# Designing a minibinder for a DUF4126 domain-containing protein

The target is a DUF4126 domain-containing protein from the Chryseobacterium group.

Target sequence: MSFINRSIAGLAGALALTGVHEIFKKCTKGAPNLDQVGEEAVRTSLEKVDAPVTDEEQVYAAAMGGNILSNALLFSTLATSTNTSQIISKTLGTGLLGAAGTIGLADQLLGNNKATDTDQKKWMTTGYYLLGAVVSIGVYNLLERRSKK

Starting binder: NDPDSPEGKKKRFEILPALIDLLAQAYEAAVNGDPDGAEKAIDATDKLLDVGKKVGMNPLILAIVIYALIHATVHVKIVRKLQN

Co-folded model of the target and the binder:
Amino acid sequence: MSFINRSIAGLAGALALTGVHEIFKKCTKGAPNLDQVGEEAVRTSLEKVDAPVTDEEQVYAAAMGGNILSNALLFSTLATSTNTSQIISKTLGTGLLGAAGTIGLADQLLGNNKATDTDQKKWMTTGYYLLGAVVSIGVYNLLERRSKK
Amino acid sequence: NDPDSPEGKKKRFEILPALIDLLAQAYEAAVNGDPDGAEKAIDATDKLLDVGKKVGMNPLILAIVIYALIHATVHVKIVRKLQN
């Protein structure tokens, strides 16, 4: 029941985050480029399974898949609150945790972190995660209202 | 057994939902401020990933799951720092 609605809502948030990242990467000087983090994470992960992949398009696609999976999992956690104050604090907390996690992962994986190395990039990354969280809870609430009808 | 057989494909199909469920448990625990519970779910996911590798799951699918698992570990580190 709500598991499916949580999953759809989490995915919606992840796709919204991906969309604004792609738009601002293309249109805004100084925007973060989070693609590097995902691609390095995929290369590191392929080493752990002893499966070298030389096709950059496959690495990029897997990085996109991993970004969407991790963010959908993160945003799907929002669906458990019923109190307005708890919803606001969970949405803010989850968005901030997501941004901090991505910035921290960039620092951990990239030897020369150009993905989130400026204050503007960090604030934009934070904004992306807050948007994703807001979209996710909004979609979840919409789906729950339809399920009650 | 042959990983491309109907039996091998069935095992791979059953493992992926279990991996996603364990990952979801890890993310939920981290967001709720339970880093010990998150680490238990991360450890279980890691062990099930070893099974997935042995049964011949697609390496790119494994990499996607491992990437999500690495993200979960960073979330746990952040949560632990905030609690200290």
């Amino acid at each position: 029941m709500s598991f499916i609605n949580r999953s759809i809502a989490g995915l919606a948030g992840a796709l919204a985050l991906t969309g604004v990242h792609e738009i601002f990467k293309k249109c805004t000087k100084g925007a973060p480029n989070l693609d590097q983090v995902g691609e390095e994470a995929v290369r590191t992960s392929l080493e752990k399974v002893d499966a070298p992949v030389t096709d950059e398009e496959q690495v990029y696609a897997a990085a996109m898949g991993g970004n969407i999976l991790s963010n959908a999992l993160l945003f799907s956690t929002l669906a458990t609150s019923t109190n307005t104050s708890q919803i606001i604090s969970k949405t803010l907390g989850t968005g901030l945790l997501g941004a901090a996690g991505t910035i921290g992962l960039a620092d951990q994986l990239l030897g020369n972190n150009k993905a989130t190395d400026t204050d503007q990039k960090k604030w934009m990354t934070t904004g992306y995660y807050l948007l994703g969280a807001v979209v996710s809870i909004g979609v979840y609430n919409l789906l729950e209202r339809r399920s009650k009808k | 057994n042959d990983p491309d057989s109907p039996e091998g494909k069935k095992k791979r199909f059953e493992i992926l939902p279990a991996l996603i469920d364990l990952l979801a448990q890890a993310y939920e625990a981290a967001v709720n401020g339970d880093p010990d519970g998150a680490e238990k779910a991360i450890d279980a996911t890691d062990k099930l990933l070893d099974v997935g590798k042995k049964v011949g799951m697609n390496p790119l699918i494994l990499a996607i799951v491992i990437y999500a698992l690495i993200h979960a570990t960073v979330h746990v580190k952040i949560v632990r720092k905030l609690q200290n």

Every structure here, and every verdict on whether a mutation helps or harms binding, comes from computation rather than measurement.

## 1. Isoleucine 66 to valine, alanine 68 to arginine

Mutating the starting binder's isoleucine 66 to valine and alanine 68 to arginine is predicted to destabilize the complex greatly. In this binder, the first template, both lie on helix 3: Ile66 touches the target's Ser45, and Ala68 sits against its Leu69 and Ser70. The double mutant cannot be placed reliably on the target. Arginine may be too large for an alanine's space, though the two mutations are not separated here.

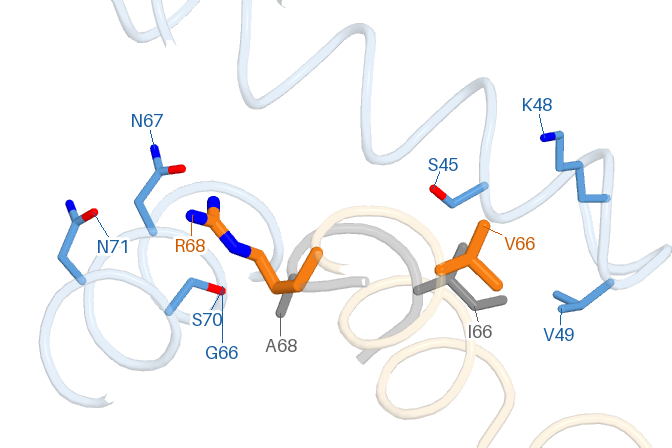
Alanine 68 to arginine and isoleucine 66 to valine near the target's Ser45, Asn67 and Ser70, with old side chains gray, new ones orange and target residues blue. Each close-up shows one of several predicted models, with close polar atoms joined by dashes; some don't hold up in repeat predictions, and the text doesn't count them.

## 2. Isoleucine 15 to alanine

With isoleucine 15 changed to alanine, the design ranks far worse and has no dependable binding mode. This helix 1 residue makes no consistent contact with the target, so the interface offers no explanation. Its hydrophobic bulk may support the binder's own fold.

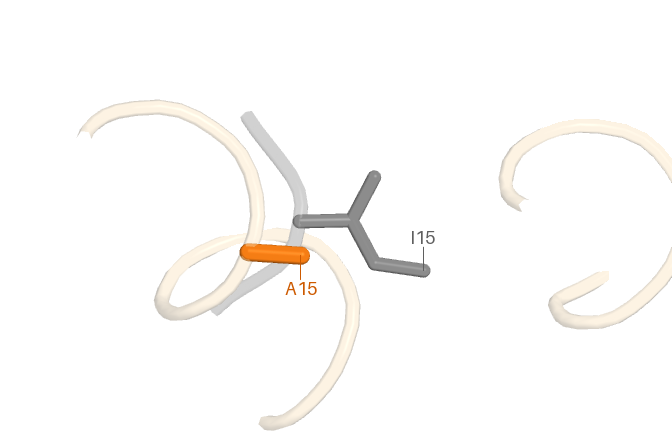
Isoleucine 15 to alanine, overlaid on the template's pose, with no target residue near enough to draw.

## 3. Alanine 68 to lysine

Changing alanine 68 to lysine makes the modelled interaction much weaker. The methyl group that rests on the target's Leu69 and Ser70 becomes a long, charged chain, and no convincing complex emerges. Taken with the arginine design, this suggests a close fit with little room for bulk or for water around a charge.

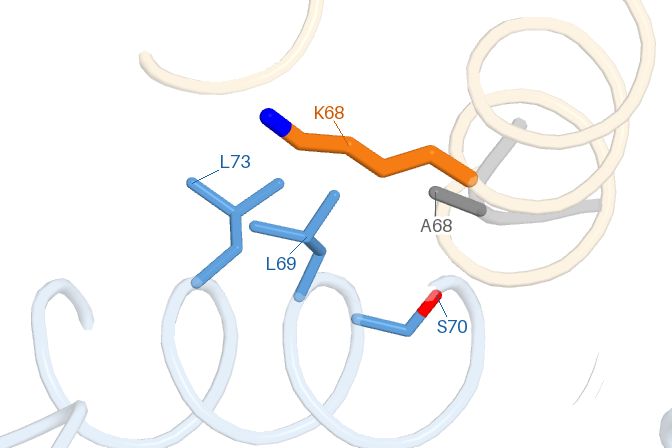
Alanine 68 to lysine beside the target's Leu69, Ser70 and Leu73.

## 4. Alanine 24 to valine, asparagine 32 to leucine

The design combining alanine 24 to valine with asparagine 32 to leucine is far inferior by the score. In the template these helix 1 residues only graze the target, at Leu73 and Lys90 respectively, and with both replaced the binder's placement is uncertain. Valine might crowd the neighboring helices, but either mutation could be responsible.

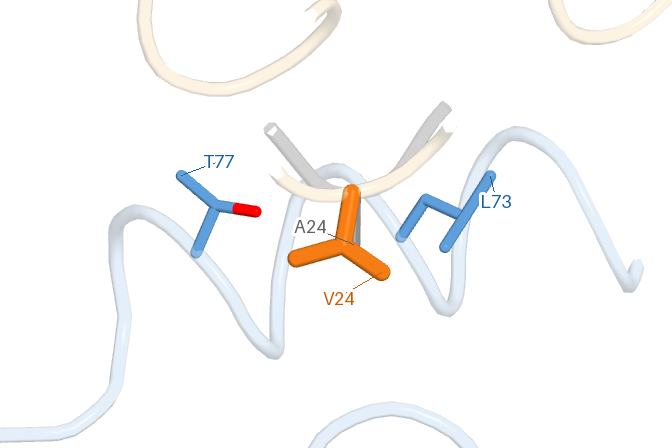
Alanine 24 to valine near the target's Leu73 and Thr77.

## 5. Aspartate 46 to serine

Replacing aspartate 46 with serine leaves predicted binding about the same. Neither side chain holds a contact with the target from this site on helix 2, so the charge appears dispensable. The binder's Asn32 gains a hydrogen bond to the target's Lys90, without evident benefit, and the template is retained.

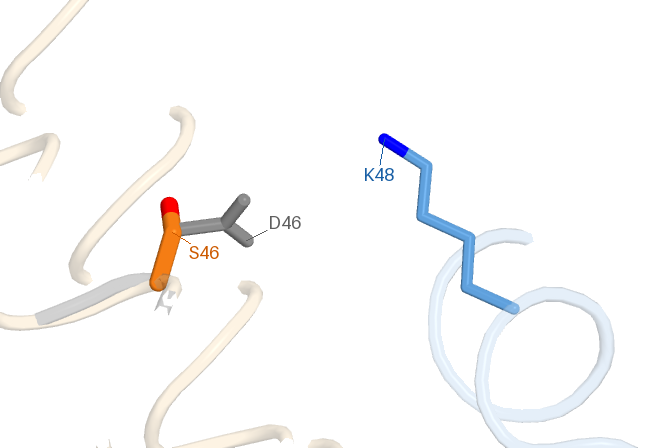
Aspartate 46 to serine, shown with the target's Lys48.

## 6. Isoleucine 64 to leucine

Mutating isoleucine 64 to leucine is predicted to destabilize the complex. From helix 3, isoleucine covers the target's Ala62, Gly65 and Leu69, whereas leucine keeps only Gly65. The two are equal in size, but leucine branches farther from the backbone, a shape that may suit this shallow surface less well. Small packing gains elsewhere do not rescue it.

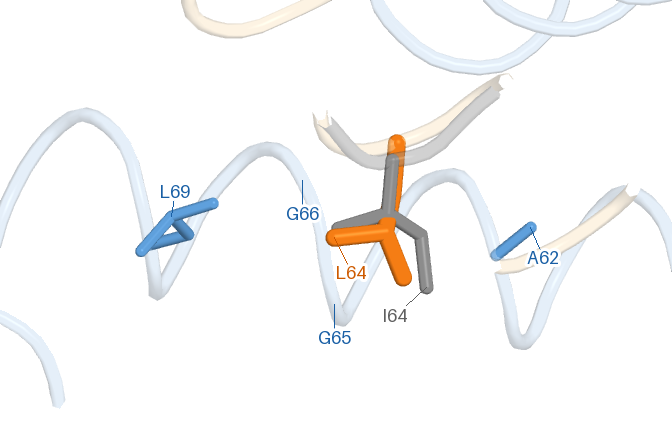
Isoleucine 64 to leucine against the target's Ala62, Gly65, Gly66 and Leu69.

## 7. Valine 31 to alanine, isoleucine 78 to lysine

Valine 31 to alanine, together with isoleucine 78 to lysine, gives a design that ranks worse. Ala31 still reaches the target's Thr77, while Lys78 keeps its Ala100 but loses its Leu97. Farther away, the binder's Ile64 gives up the target's Gly65 and Leu69. A smaller side chain on helix 1 and a charge beside a nonpolar patch could each contribute.

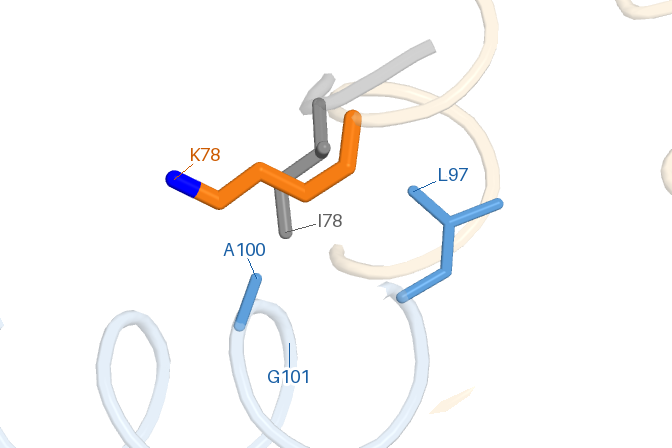
Isoleucine 78 to lysine near the target's Leu97, Ala100 and Gly101.

## 8. Histidine 75 to isoleucine

When histidine 75 is changed to isoleucine, the modelled interaction gets stronger. Both residues lie against the target's Leu97, but a hydrocarbon side chain probably suits that leucine better than a polar ring does. Along helix 3, the binder's Ile70 gains contact with the target's Leu105. The binder's His71 picks up the target's Gly101 but loses a hydrogen bond to its Ser70. This design becomes the template.

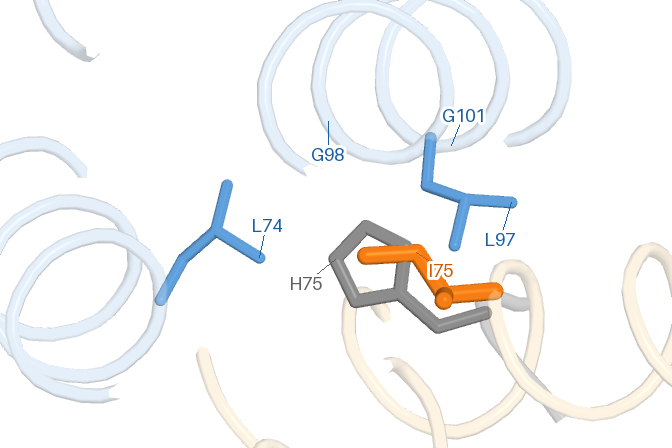
Histidine 75 to isoleucine among the target's Leu74, Leu97, Gly98 and Gly101.

## 9. Isoleucine 64 to valine

Isoleucine 64 to valine ranks about level with the template and is not carried forward. The shorter side chain loses the target's Gly66 but still spans Ala62, Gly65 and Leu69. Keeping most of that footprint may be why it is tolerated where leucine was not.

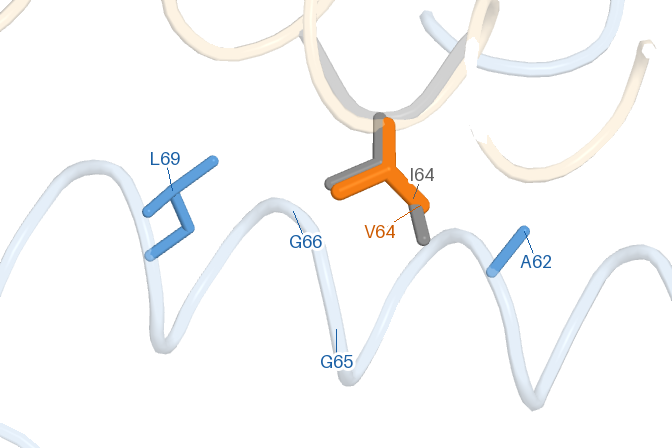
Isoleucine 64 to valine facing the target's Ala62, Gly65, Gly66 and Leu69.

## 10. Leucine 23 to tyrosine, alanine 24 to valine

Mutating leucine 23 to tyrosine and alanine 24 to valine is predicted to destabilize the complex severely. Tyr23 keeps leucine's contact with the target's Leu73, and Val24 only brushes its Arg6, Leu73 and Thr77. Meanwhile the binder's Tyr27, Val31 and Ala68 lose packing against the target's Ser70, Thr77 and Leu69, respectively. The added bulk may shift helix 1 out of place, though neither mutation is tested alone.

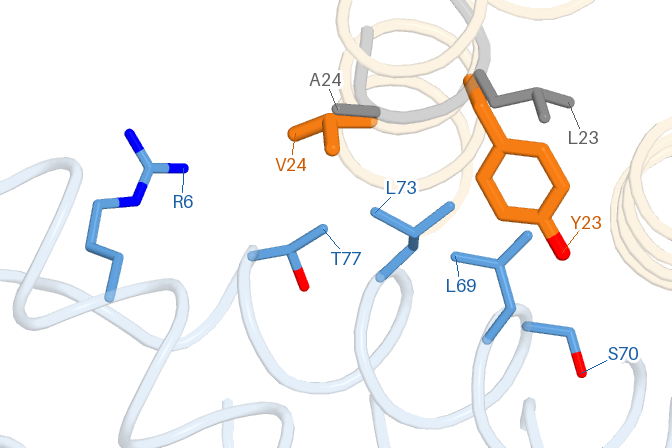
Leucine 23 to tyrosine and alanine 24 to valine near the target's Arg6, Leu73 and Thr77.

## 11. Isoleucine 78 to threonine

Changing isoleucine 78 to threonine has little effect on the modelled interaction, so the template stands. The side chain trades contact with the target's Ala100 for Leu97, and the binder's His71 gains a hydrogen bond to the backbone of the target's Gly98. This site, late in helix 3, apparently does not need a large hydrophobic residue.

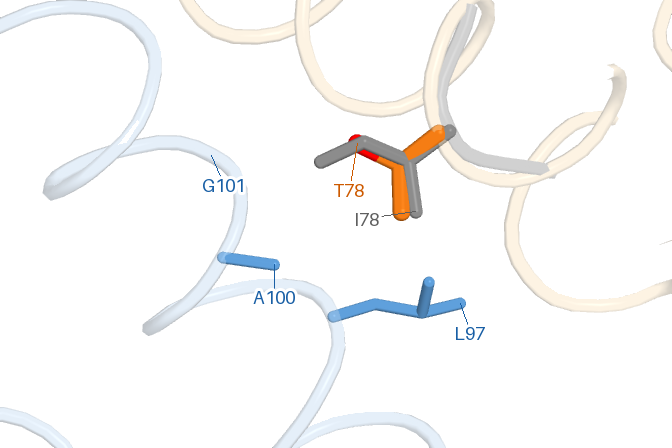
Isoleucine 78 to threonine beside the target's Leu97, Ala100 and Gly101.

## 12. Alanine 24 to tryptophan, leucine 60 to lysine

A design carrying alanine 24 to tryptophan and leucine 60 to lysine ranks far worse, and its position on the target is unresolved. In the template, Leu60 rests on the target's Leu46 and Gln58, so lysine brings a charge to a partly nonpolar site. Tryptophan adds considerable bulk near the target's Leu73. Every design enlarging Ala24 has fared badly, but always with a second mutation.

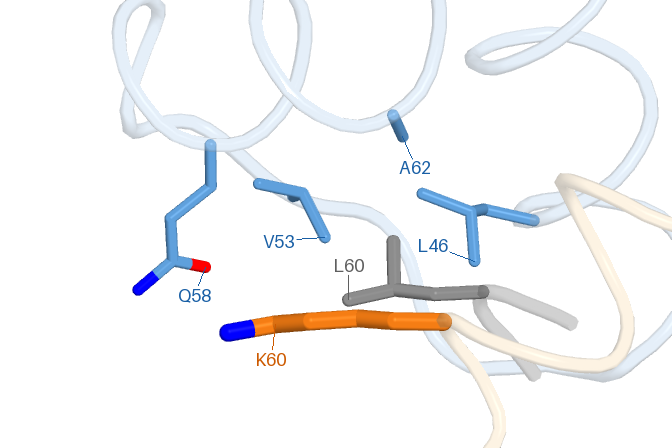
Leucine 60 to lysine near the target's Leu46, Val53, Gln58 and Ala62.

## 13. Lysine 54 to aspartate

Lysine 54 to aspartate is essentially neutral by the score and is not adopted. Neither residue engages the target steadily from helix 2, which probably explains why even a charge reversal matters so little.

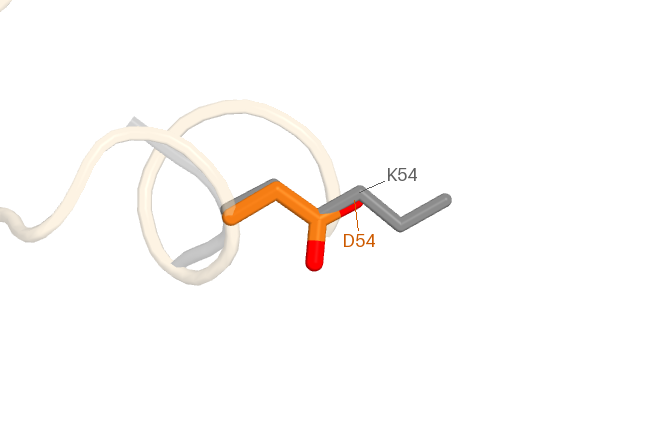
Lysine 54 to aspartate, with no target residue within drawing range.

## 14. Valine 31 to leucine

Substituting leucine for valine 31 leaves the predicted stability of the complex much as it was. Valine touches only the target's Thr77, while leucine also reaches Leu74, Thr94 and Leu97. There is evidently room here, but wider contact does not in itself improve the ranking, and the template keeps valine.

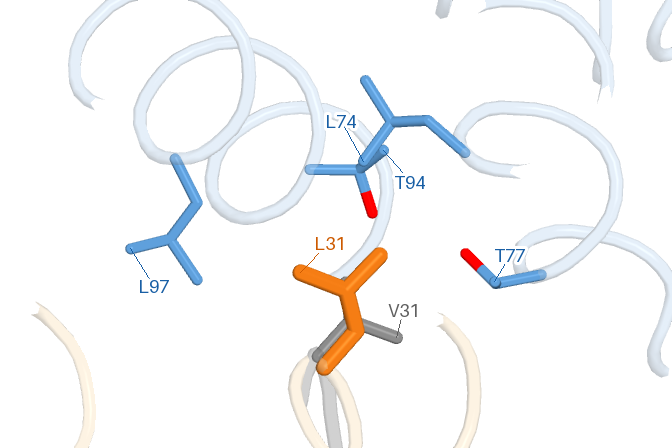
Valine 31 to leucine among the target's Leu74, Thr77, Thr94 and Leu97.

## 15. Isoleucine 64 to methionine

With isoleucine 64 mutated to methionine, the design ranks about the same and is set aside. The flexible chain covers the target's Ala62, Gly65 and Gly66 but misses Leu69. The binder's Tyr27 and His71 gain hydrogen bonds to the target's Ser70, while its Tyr67 loses one to the target's Asn67. Both tolerated replacements at position 64 keep the Ala62 contact that leucine lost, hinting that it matters more than Leu69.

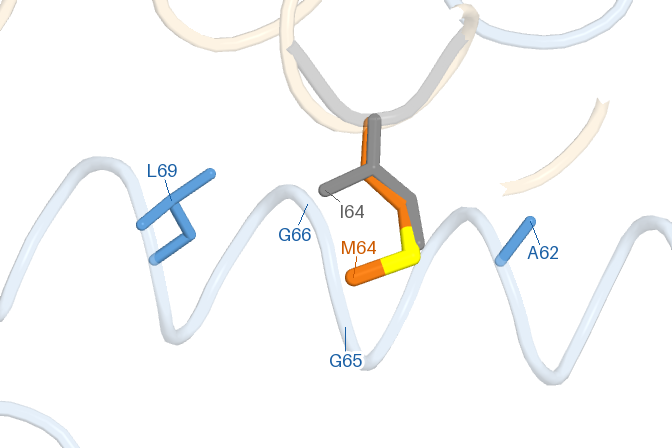
Isoleucine 64 to methionine alongside the target's Ala62, Gly65, Gly66 and Leu69.

## 16. Glutamate 28 to lysine, alanine 63 to valine

The modelled interaction becomes far weaker on mutating glutamate 28 to lysine and alanine 63 to valine. The template's Glu28 forms a salt bridge with the target's Arg6, and its Ala63 fits against the target's Leu46. No trustworthy arrangement is found for the mutant. Repulsion between lysine and arginine is one plausible cause, and crowding by valine is another.

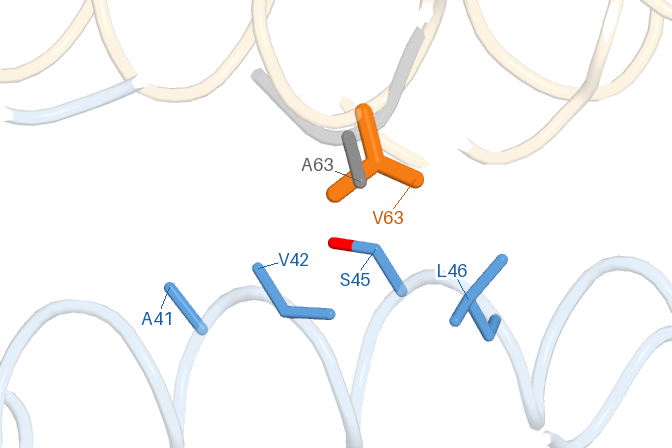
Alanine 63 to valine near the target's Ala41, Val42, Ser45 and Leu46.

## 17. Glutamate 28 to glutamine, tyrosine 67 to methionine

Pairing glutamate 28 to glutamine with tyrosine 67 to methionine produces no clear change in rank, and the template remains. Gln28 replaces the salt bridge to the target's Arg6 with a hydrogen bond and touches its Thr77. Met67 keeps the target's Gly38, Ala41 and Gly66 and adds Val42 and Ala63, but loses Asn67 and Leu105. Neither the negative charge nor the aromatic ring seems essential, although opposing effects could cancel.

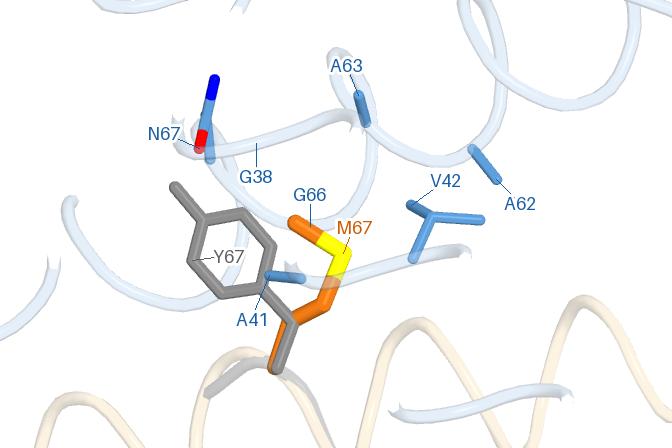
Tyrosine 67 to methionine among the target's Gly38, Ala41, Val42, Gly66 and Asn67.

## 18. Aspartate 2 to proline, isoleucine 70 to methionine

Mutating aspartate 2 to proline and isoleucine 70 to methionine is predicted to stabilize the complex. Position 2, in a loop, has no lasting target contact before or after. On helix 3, methionine keeps isoleucine's contacts with the target's Ala41 and Leu105 and extends to Thr44. The binder's Tyr27 and His71 also gain hydrogen bonds to the target's Ser70. Methionine's reach may help, as may a loop stiffened by proline, but their shares are unknown. Both mutations enter the template.

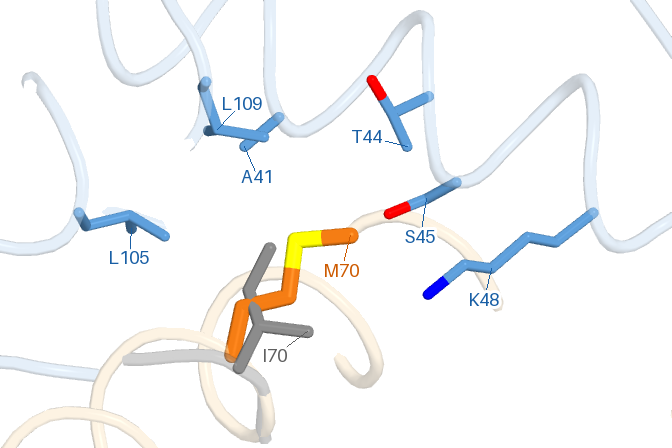
Isoleucine 70 to methionine near the target's Ala41, Thr44 and Leu105.

## 19. Valine 74 to threonine

Valine 74 to threonine leaves the design roughly on a par with the template and is not kept. Threonine, similar in shape but polar, still lies on the target's Gly101 and Gly104, though it loses Leu105. Over these glycines, a compact shape may count for more than hydrophobicity.

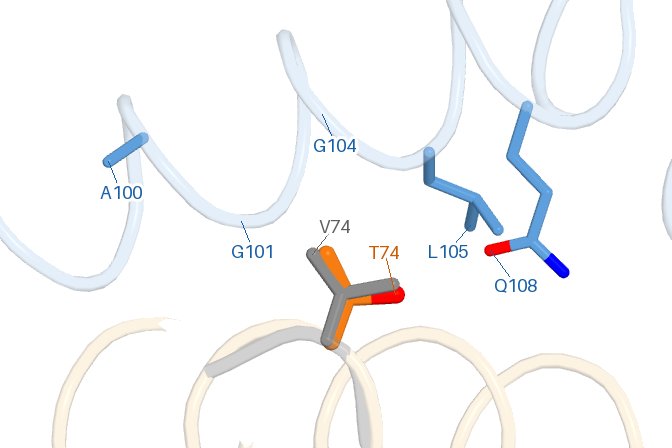
Valine 74 to threonine facing the target's Gly101, Gly104 and Leu105.

## What the predictions favor

The best overall is design 18, which ranks above the starting binder and has a confidently predicted interface. It carries aspartate 2 to proline, isoleucine 70 to methionine and histidine 75 to isoleucine.

Final binder: NPPDSPEGKKKRFEILPALIDLLAQAYEAAVNGDPDGAEKAIDATDKLLDVGKKVGMNPLILAIVIYALMHATVIVKIVRKLQN

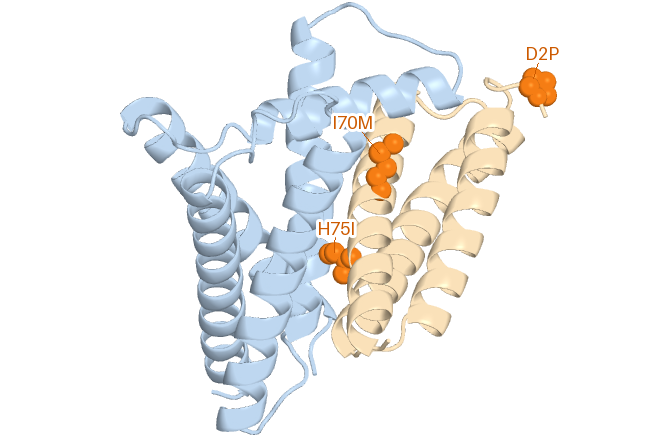
The final complex, with the target pale blue, the binder pale orange and the side chains that differ from the start as orange spheres.

The predictions favor a largely nonpolar face on the binder's helix 3. Ile75 suits the target's Leu97, and Met70, tested only alongside Pro2, spans its Ala41, Thr44 and Leu105. Position 64 accepts isoleucine, valine or methionine over the target's Ala62 and Gly65, and position 67 holds tyrosine or apparently methionine. Positions 74 and 78 tolerate threonine. On helix 1, Leu23 and Tyr27 cover the target's Leu73, and position 31 takes valine or leucine.

Polar contacts complete the modelled interface. The binder's Tyr27 and His71 hydrogen-bond to the target's Ser70, and His71 also to its Thr102. The binder's Glu28 and Lys53 pair with the target's Arg6 and Asp50, respectively.

The clearest things to avoid are a long, charged residue at binder position 68, leucine at 64 and trimming Ile15 to alanine. On the less certain evidence of paired mutations, the predictions also favor keeping Ala24 and Ala63 small and keeping lysine away from positions 28, 60 and 78.